# Mutational analysis of a nanobody against an Acholeplasma CinA family protein

The target, a CinA family protein from Acholeplasma: MKNIVEILIEKKLTLSCAESITGGNLIGTLIKIPNASLVIKESFVVYSDEAKHEILNIPLEVIEKNGVVSREVARFMAKNLHEKTHADIAISTTGYASGNFPHHAYVGIYYQGEIFLYHKDFNENQSREQNIEELVQYIITLLPEIIV

The starting nanobody, numbered sequentially along its chain: QVQLVESGGGLVQAGDSLRLSCAASGRTSGGRTTGWFRQALGKEREFVAVILGINGNTYYTDSVKGRFTISRDNAKNTVYLQMNSLKPEDTAVYYCARLRRGGPPLSPDPESYAYWGQGTQVTVSS

The predicted pose of the binder on its target:
């Protein structure tokens, strides 16, 4: 069975991540797979509102209007990540893994001029670490459904 | 673009086994996420099982766990549903379906699936 890196190599696709909630764990999981350097472009941990604005040029108005954990912020993160890196696939994550807000996340995936948007709720009984791990694995299941 | 054809249905007695096949043909690559759904008379189509394209992980609705097994043969572009310990309540038309491009792979919602087979009738008598 082919892993995601093998699929990307065969299709000659590159990938970048802009990670908030996942904090580097998405790209960190992917780089453990052999030959990941052939497909992975630069990625960014944008773990604050200011980082999303300064690194990815997300308008502060978008963050203020929609909230930092929102469908629209995930969309802008993925779009602007693609524009910045020119990766064929640009993935964004933003969400709340714990704390006083409902535990959920938005994922944006840019591919071929289209941005796919996903919303995932976490079971309130799961730890912060379990939520982040579950989100990373969920995103890995999304990629072949988009690129094949 | 892709055609899915189910086979293997029939009339059996409670406790029997059946194996359904879902053959894919047309312009497709192997290893795509494929699910089984069923529709009993007068009911809505319900999720039964799915096999994920990337890792082959399988997921089942609670009522079939331990009795049904989904599997695939990528060389034959075929997905199987092995149904053991059949019950009268398993009586339905069984459909295989391919996840919509970009669809969430663990969704039980039929609207997440784009390509459907014609269905095969399974009838379990007591």
């Amino acid at each position: 069975m082919k892993n995601i890196v093998e699929i990307l190599i065969e299709k000659k696709l590159t990938l970048s991540c802009a990670e908030s909630i996942t904090g580097g764990n998405l790209i960190g999981t992917l780089i453990k797979i052999p030959n990941a350097s052939l497909v992975i472009k630069e990625s960014f941990v944008v773990y604050s509102d200011e980082a999303k604005h300064e690194i990815l040029n997300i308008p502060l108005e978008v963050i203020e209007k929609n909230g930092v954990v929102s469908r629209e912020v995930a969309r802008f993160m993925a779009k602007n990540l693609h524009e910045k890196t020119h990766a064929d696939i640009a993935i964004s994550t933003t969400g709340y893994a714990s704390g006083n807000f409902p535990h959920h996340a938005y994922v944006g995936i840019y591919y071929q001029g289209e941005i796919f948007l996903y919303h995932k709720d976490f079971n309130e009984n799961q730890s912060r670490e379990q939520n982040i791990e579950e989100l990373v694995q969920y995103i890995i299941t999304l990629l072949p459904e988009i690129i094949v | 673009q892709v055609q899915l054809v189910e086979s293997g249905g029939g009339l059996v007695q409670a406790g029997d086994s059946l194996r359904l096949s879902c053959a894919a043909s047309g312009r497709t690559s192997g290893g795509r996420t494929t699910g089984w759904f069923r529709q009993a008379l007068g009911k809505e189509r319900e999720f039964v099982a799915v096999i994920l394209g990337i890792n082959g992980n399988t997921y089942y609705t609670d009522s079939v766990k331990g009795r049904f097994t989904i599997s695939r043969d990528n060389a034959k572009n075929t997905v199987y549903l092995q149904m053991n310990s059949l019950k009268p309540e398993d009586t339905a038309v069984y459909y295989c379906a391919r996840l919509r491009r970009g669809g969430p792979p663990l969704s039980p919602d039929p609207e997440s699936y784009a390509y459907w087979g014609q269905g095969t009738q399974v009838t379990v008598s007591s």

All structures and binding outcomes described here are computed predictions, not measurements.

1. The first round makes L52P/L99N/P104D in the starting nanobody. L52 in CDR2 grazes target T141, while in CDR3 L99 rests against target E145 and P104 brushes target Y138 and L142. The variant ranks better and becomes the reference, the design on which further mutations are made and judged. N99 and D104 hydrogen-bond to E145 and Y138 respectively, and P52 has no stable contact. CDR1 gains hydrogen bonds too, although binder R101 loses its salt bridge to target E114. Giving polar target groups polar partners probably helps, but no single mutation can be credited.

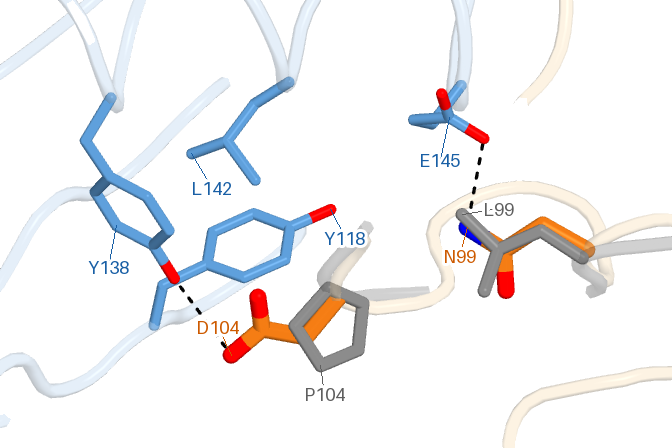
P104D and L99N beside target Y118, Y138, L142 and E145, with old side chains gray, new ones orange and target residues blue. In every panel, a dashed line is a polar contact in that particular model; the discussion ignores those that don't recur across predictions.

2. G31W/R101G alters a CDR1 glycine that skims target P144, E145 and V148, and a CDR3 arginine that lies against target Y111 and I146 and hydrogen-bonds to Q112 and the I146 backbone. It scores far below the reference and is discarded. No reliable pose emerges, so the cause could be the lost arginine contacts, the added tryptophan bulk, or both.

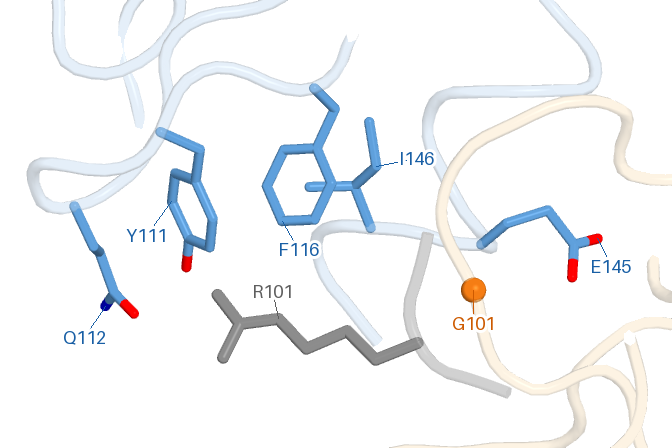
R101G overlaid on the reference pose, with target Y111, Q112, F116, E145 and I146.

3. In CDR2, P52L/I54W restores leucine where proline has no stable partner and replaces an isoleucine resting on target P144. The design is predicted to bind better and becomes the reference. W54 spans target N3, I7, I140 and P144, L52 again grazes target T141, and binder R101 regains its salt bridge. The broad indole ring plausibly covers this largely nonpolar patch more fully, although the reversion may also contribute.

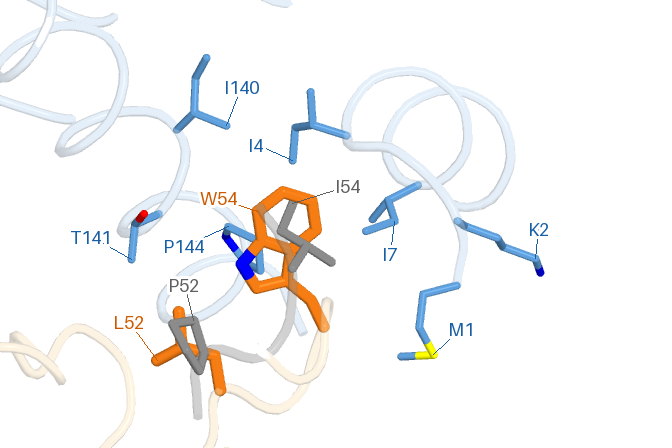
I54W and P52L near target I7, I140, T141 and P144.

4. R32K/L52I/N55Q makes conservative changes in CDR1 and CDR2, at residues in marginal contact with target V148, T141 and M1 respectively. The result ranks worse, and the reference stands. K32 has no persistent contact, I52 remains marginal, and Q55 hydrogen-bonds to T141. Binder T33 and L106 lose their packing against target E145 and T141, which may outweigh the new bond.

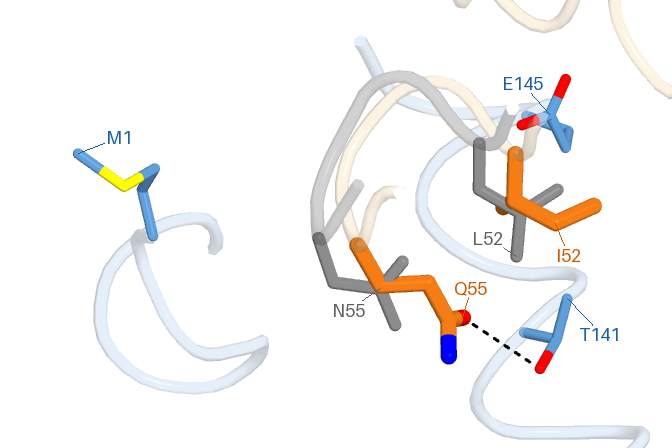
N55Q and L52I with target M1, T141 and E145.

5. G53V/N99H changes a CDR2 glycine without a stable contact and the CDR3 asparagine that hydrogen-bonds to target E145. Predicted binding is far worse, and neither mutation is kept. H99 preserves the bond, V53 lightly touches target P144 and E145, and some CDR3 packing shifts. These modest changes do not explain so large a drop.

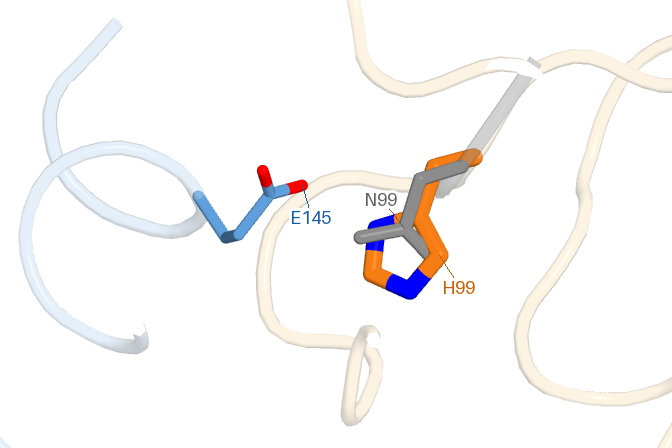
N99H beside target E145.

6. R32T/W54L replaces the CDR1 arginine grazing target V148 and the CDR2 tryptophan covering target N3, I7, I140 and P144. This pair scores below the reference and is set aside. T32 finds no lasting partner, and L54 reaches only I7 and P144. Reduced coverage of the patch is a likely cause, though R32T may share responsibility.

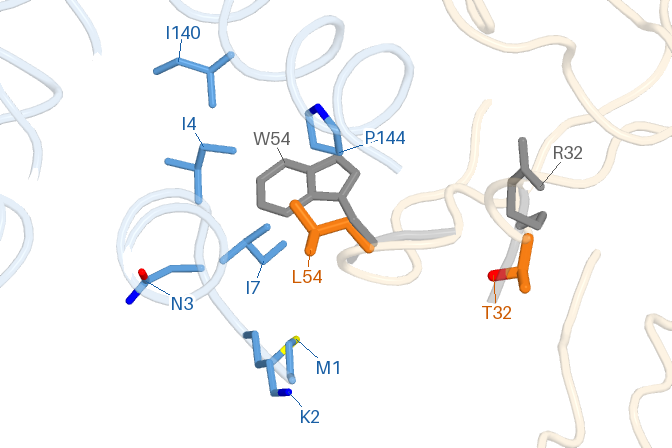
W54L and R32T with target N3, I7, I140 and P144.

7. N55V/L106Y mutates a CDR2 asparagine that brushes target M1 and a CDR3 leucine lying against target T141. The variant ranks worse and is dropped. V55 now sits against T141, Y106 meets target Y138, and binder R32 and W54 gain backbone partners on the target. However, binder R101 loses its salt bridge, and T33 and D104 lose packing, suggesting that the new contacts displace more useful ones.

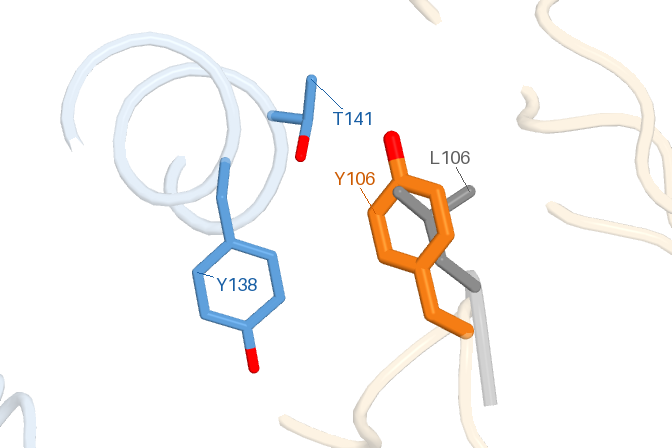
L106Y next to target Y138 and T141.

8. Both mutations of N99G/G102L fall in CDR3. N99 hydrogen-bonds to target E145, while the G102 backbone bonds to target Y118 and the backbone of E145. The design falls far below the reference, which is retained. The complex cannot be modelled with confidence. A backbone lying so close to the target may leave no room for leucine, but this round cannot separate that from the loss of asparagine.

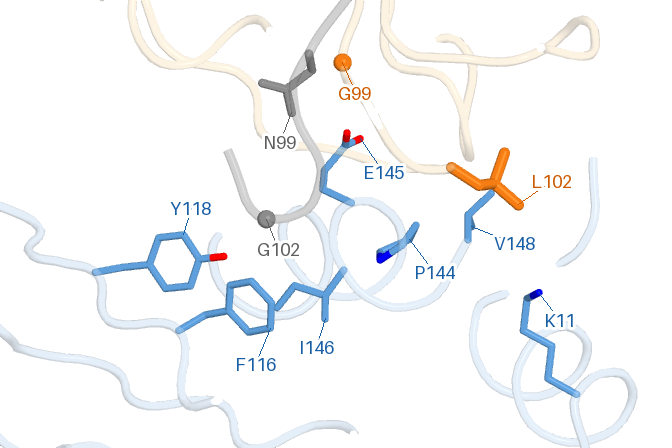
G102L and N99G overlaid on the reference pose, near target F116, Y118, E145 and I146.

9. D104S/P105S changes adjacent CDR3 residues. D104 nestles against target Y118, Y138 and L142 and hydrogen-bonds to Y138, while P105 leans on target E145. The double serine ranks far worse and is not carried forward. It has no dependable pose. Serine may be too short to replace aspartate, and removing proline may loosen the loop.

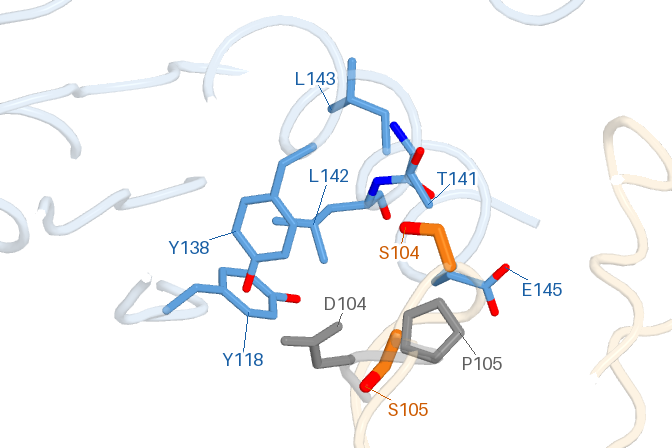
D104S and P105S overlaid on the reference pose, with target Y118, Y138, L142 and E145.

10. W54Y/R101F exchanges the CDR2 tryptophan on target N3, I7, I140 and P144, along with the CDR3 arginine paired with target E114. The variant is predicted to bind worse, leaving the reference unchanged. Y54 contacts only P144, and F101 settles against target F116 and I146 without the salt bridge. Both the smaller ring at 54 and the missing charge at 101 could account for the decline.

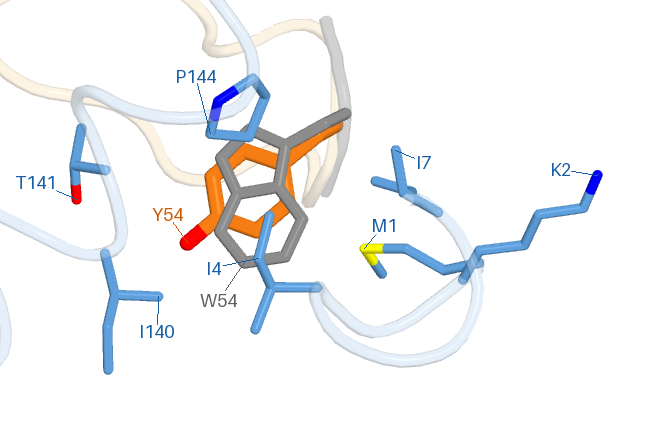
W54Y near target I7, I140, T141 and P144.

11. T33S/D104E trims a CDR1 threonine that touches and hydrogen-bonds to target E145, and lengthens the CDR3 aspartate seated among target Y118, Y138 and L142. It scores far below the reference and is discarded. No trustworthy pose is available. Because both mutations preserve their functional groups, shape is the likelier problem, perhaps because glutamate overshoots the position that suits aspartate.

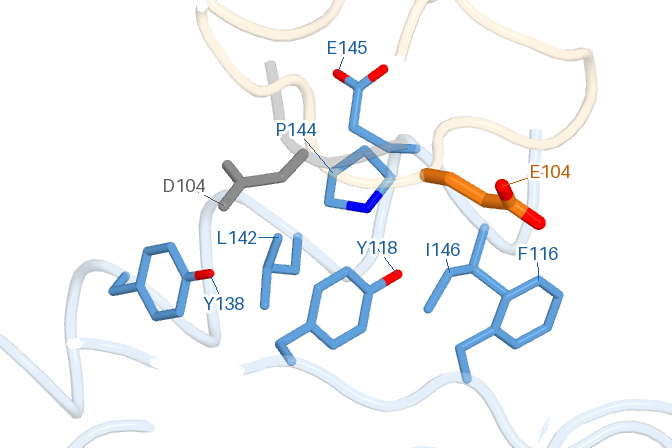
D104E overlaid on the reference pose, with target Y118, Y138, L142 and E145.

12. G53R/N99G enlarges the CDR2 glycine, which has no steady partner, and removes the CDR3 side chain bonded to target E145. The outcome is a worse rank, so the reference holds. R53 only grazes E145, G99 makes no stable contact, and binder G102 loses its backbone bond to E145. A weaker hold on this glutamate may be responsible. Since N99G still permits a pose here, G102L looks the likelier source of the disruption in round 8.

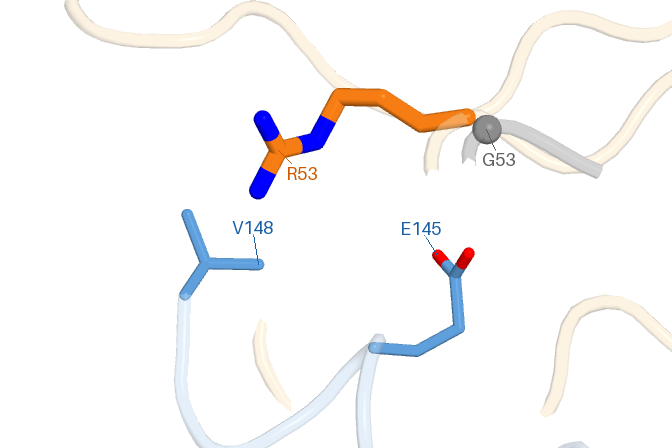
G53R beside target E145 and V148.

13. N55L/P105I puts aliphatic side chains in place of the CDR2 asparagine skimming target M1 and the CDR3 proline against target E145. This design ranks far worse and is dropped. It cannot be placed reliably on the target. As in round 9, the loop may need proline's rigidity, although neither round changes the proline alone.

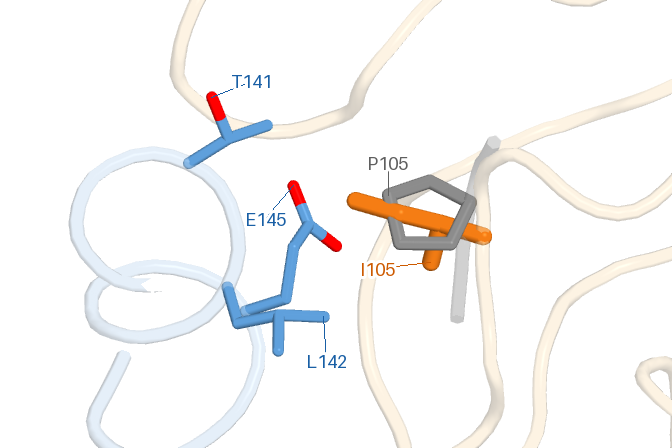
P105I with target T141, L142 and E145.

14. G102W/P105K replaces the CDR3 glycine whose backbone bonds to target Y118 and E145, together with the proline resting on E145. The variant is predicted to bind far worse, and the reference stays. No convincing pose is found, as with the other replacements at either position. Crowding at 102 and lost rigidity at 105 are both plausible.

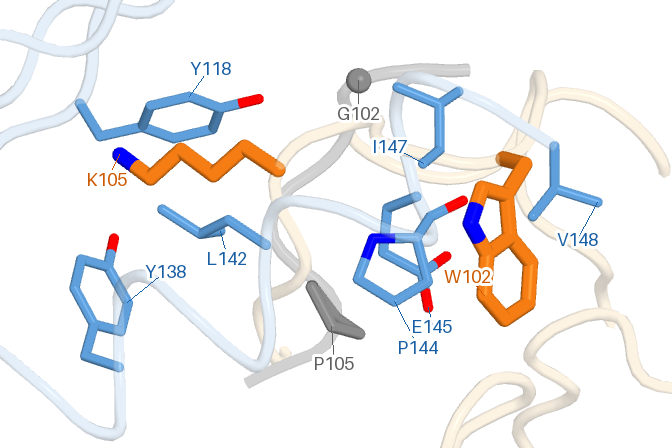
G102W and P105K overlaid on the reference pose, near target Y118, Y138, L142 and E145.

15. T33G/E111S removes the CDR1 side chain that touches and hydrogen-bonds to target E145, and changes a CDR3 glutamate with no stable target contact. The design scores above the reference and replaces it. Binder G33 and G53 now bond to E145 through their backbones, L52 lies against it, and R32 meets target V148, while binder N99 and G102 lose their bonds to E145. S111 still has no steady partner. Glycine may let E145 approach the CDR1 and CDR2 backbones, though removing the charge at 111 could help indirectly.

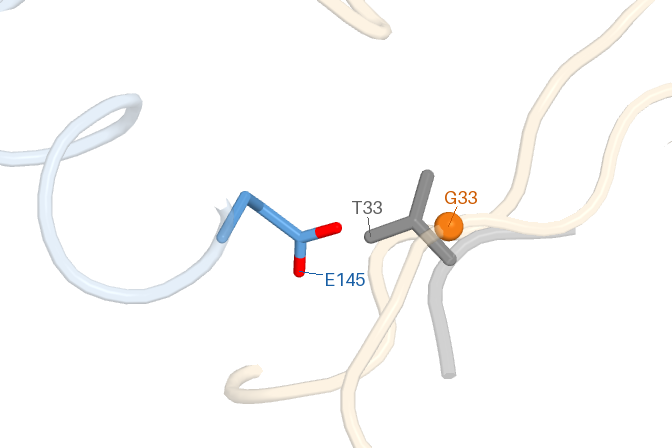
T33G beside target E145.

The best design overall comes from round 15. It carries T33G/I54W/L99N/P104D/E111S, ranks far better than the starting nanobody, and has a confidently predicted interface.

Its sequence: QVQLVESGGGLVQAGDSLRLSCAASGRTSGGRGTGWFRQALGKEREFVAVILGWNGNTYYTDSVKGRFTISRDNAKNTVYLQMNSLKPEDTAVYYCARNRRGGDPLSPDPSSYAYWGQGTQVTVSS

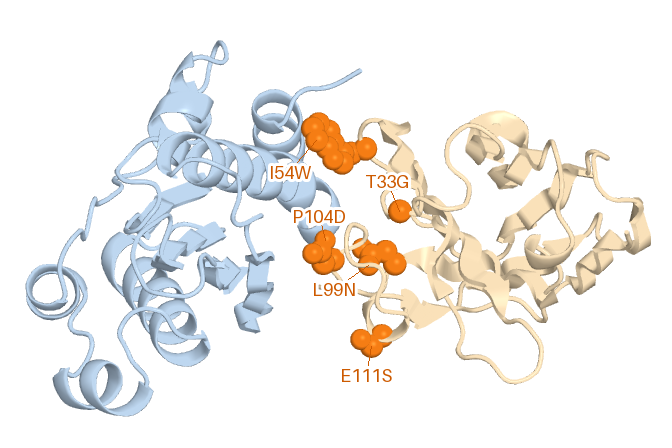
The whole final complex, with the target pale blue, the binder pale orange and side chains that differ from the start as orange spheres.

Against this target, the predictions favor a binder that surrounds target E145 with backbone hydrogen bonds, here from G33, G53 and W54, with L52 and P105 packed alongside. They prefer tryptophan at binder position 54 to cover the patch around target I7 and P144. In CDR3, they favor arginine at 101 to pair with target E114, glycine at 102 to bring the backbone up to target Y118, and a short carboxylate at 104 to bond with target Y138, followed by proline and leucine at 105 and 106.

Designs rank worse when they add side chains at binder positions 53 or 102, shrink W54, remove the charge of R101, swap D104 for serine or glutamate, or replace P105. Because every round combines mutations, these preferences remain inferences. Together they favor close backbone approach and well-fitted side chains over extra contacts that displace existing ones.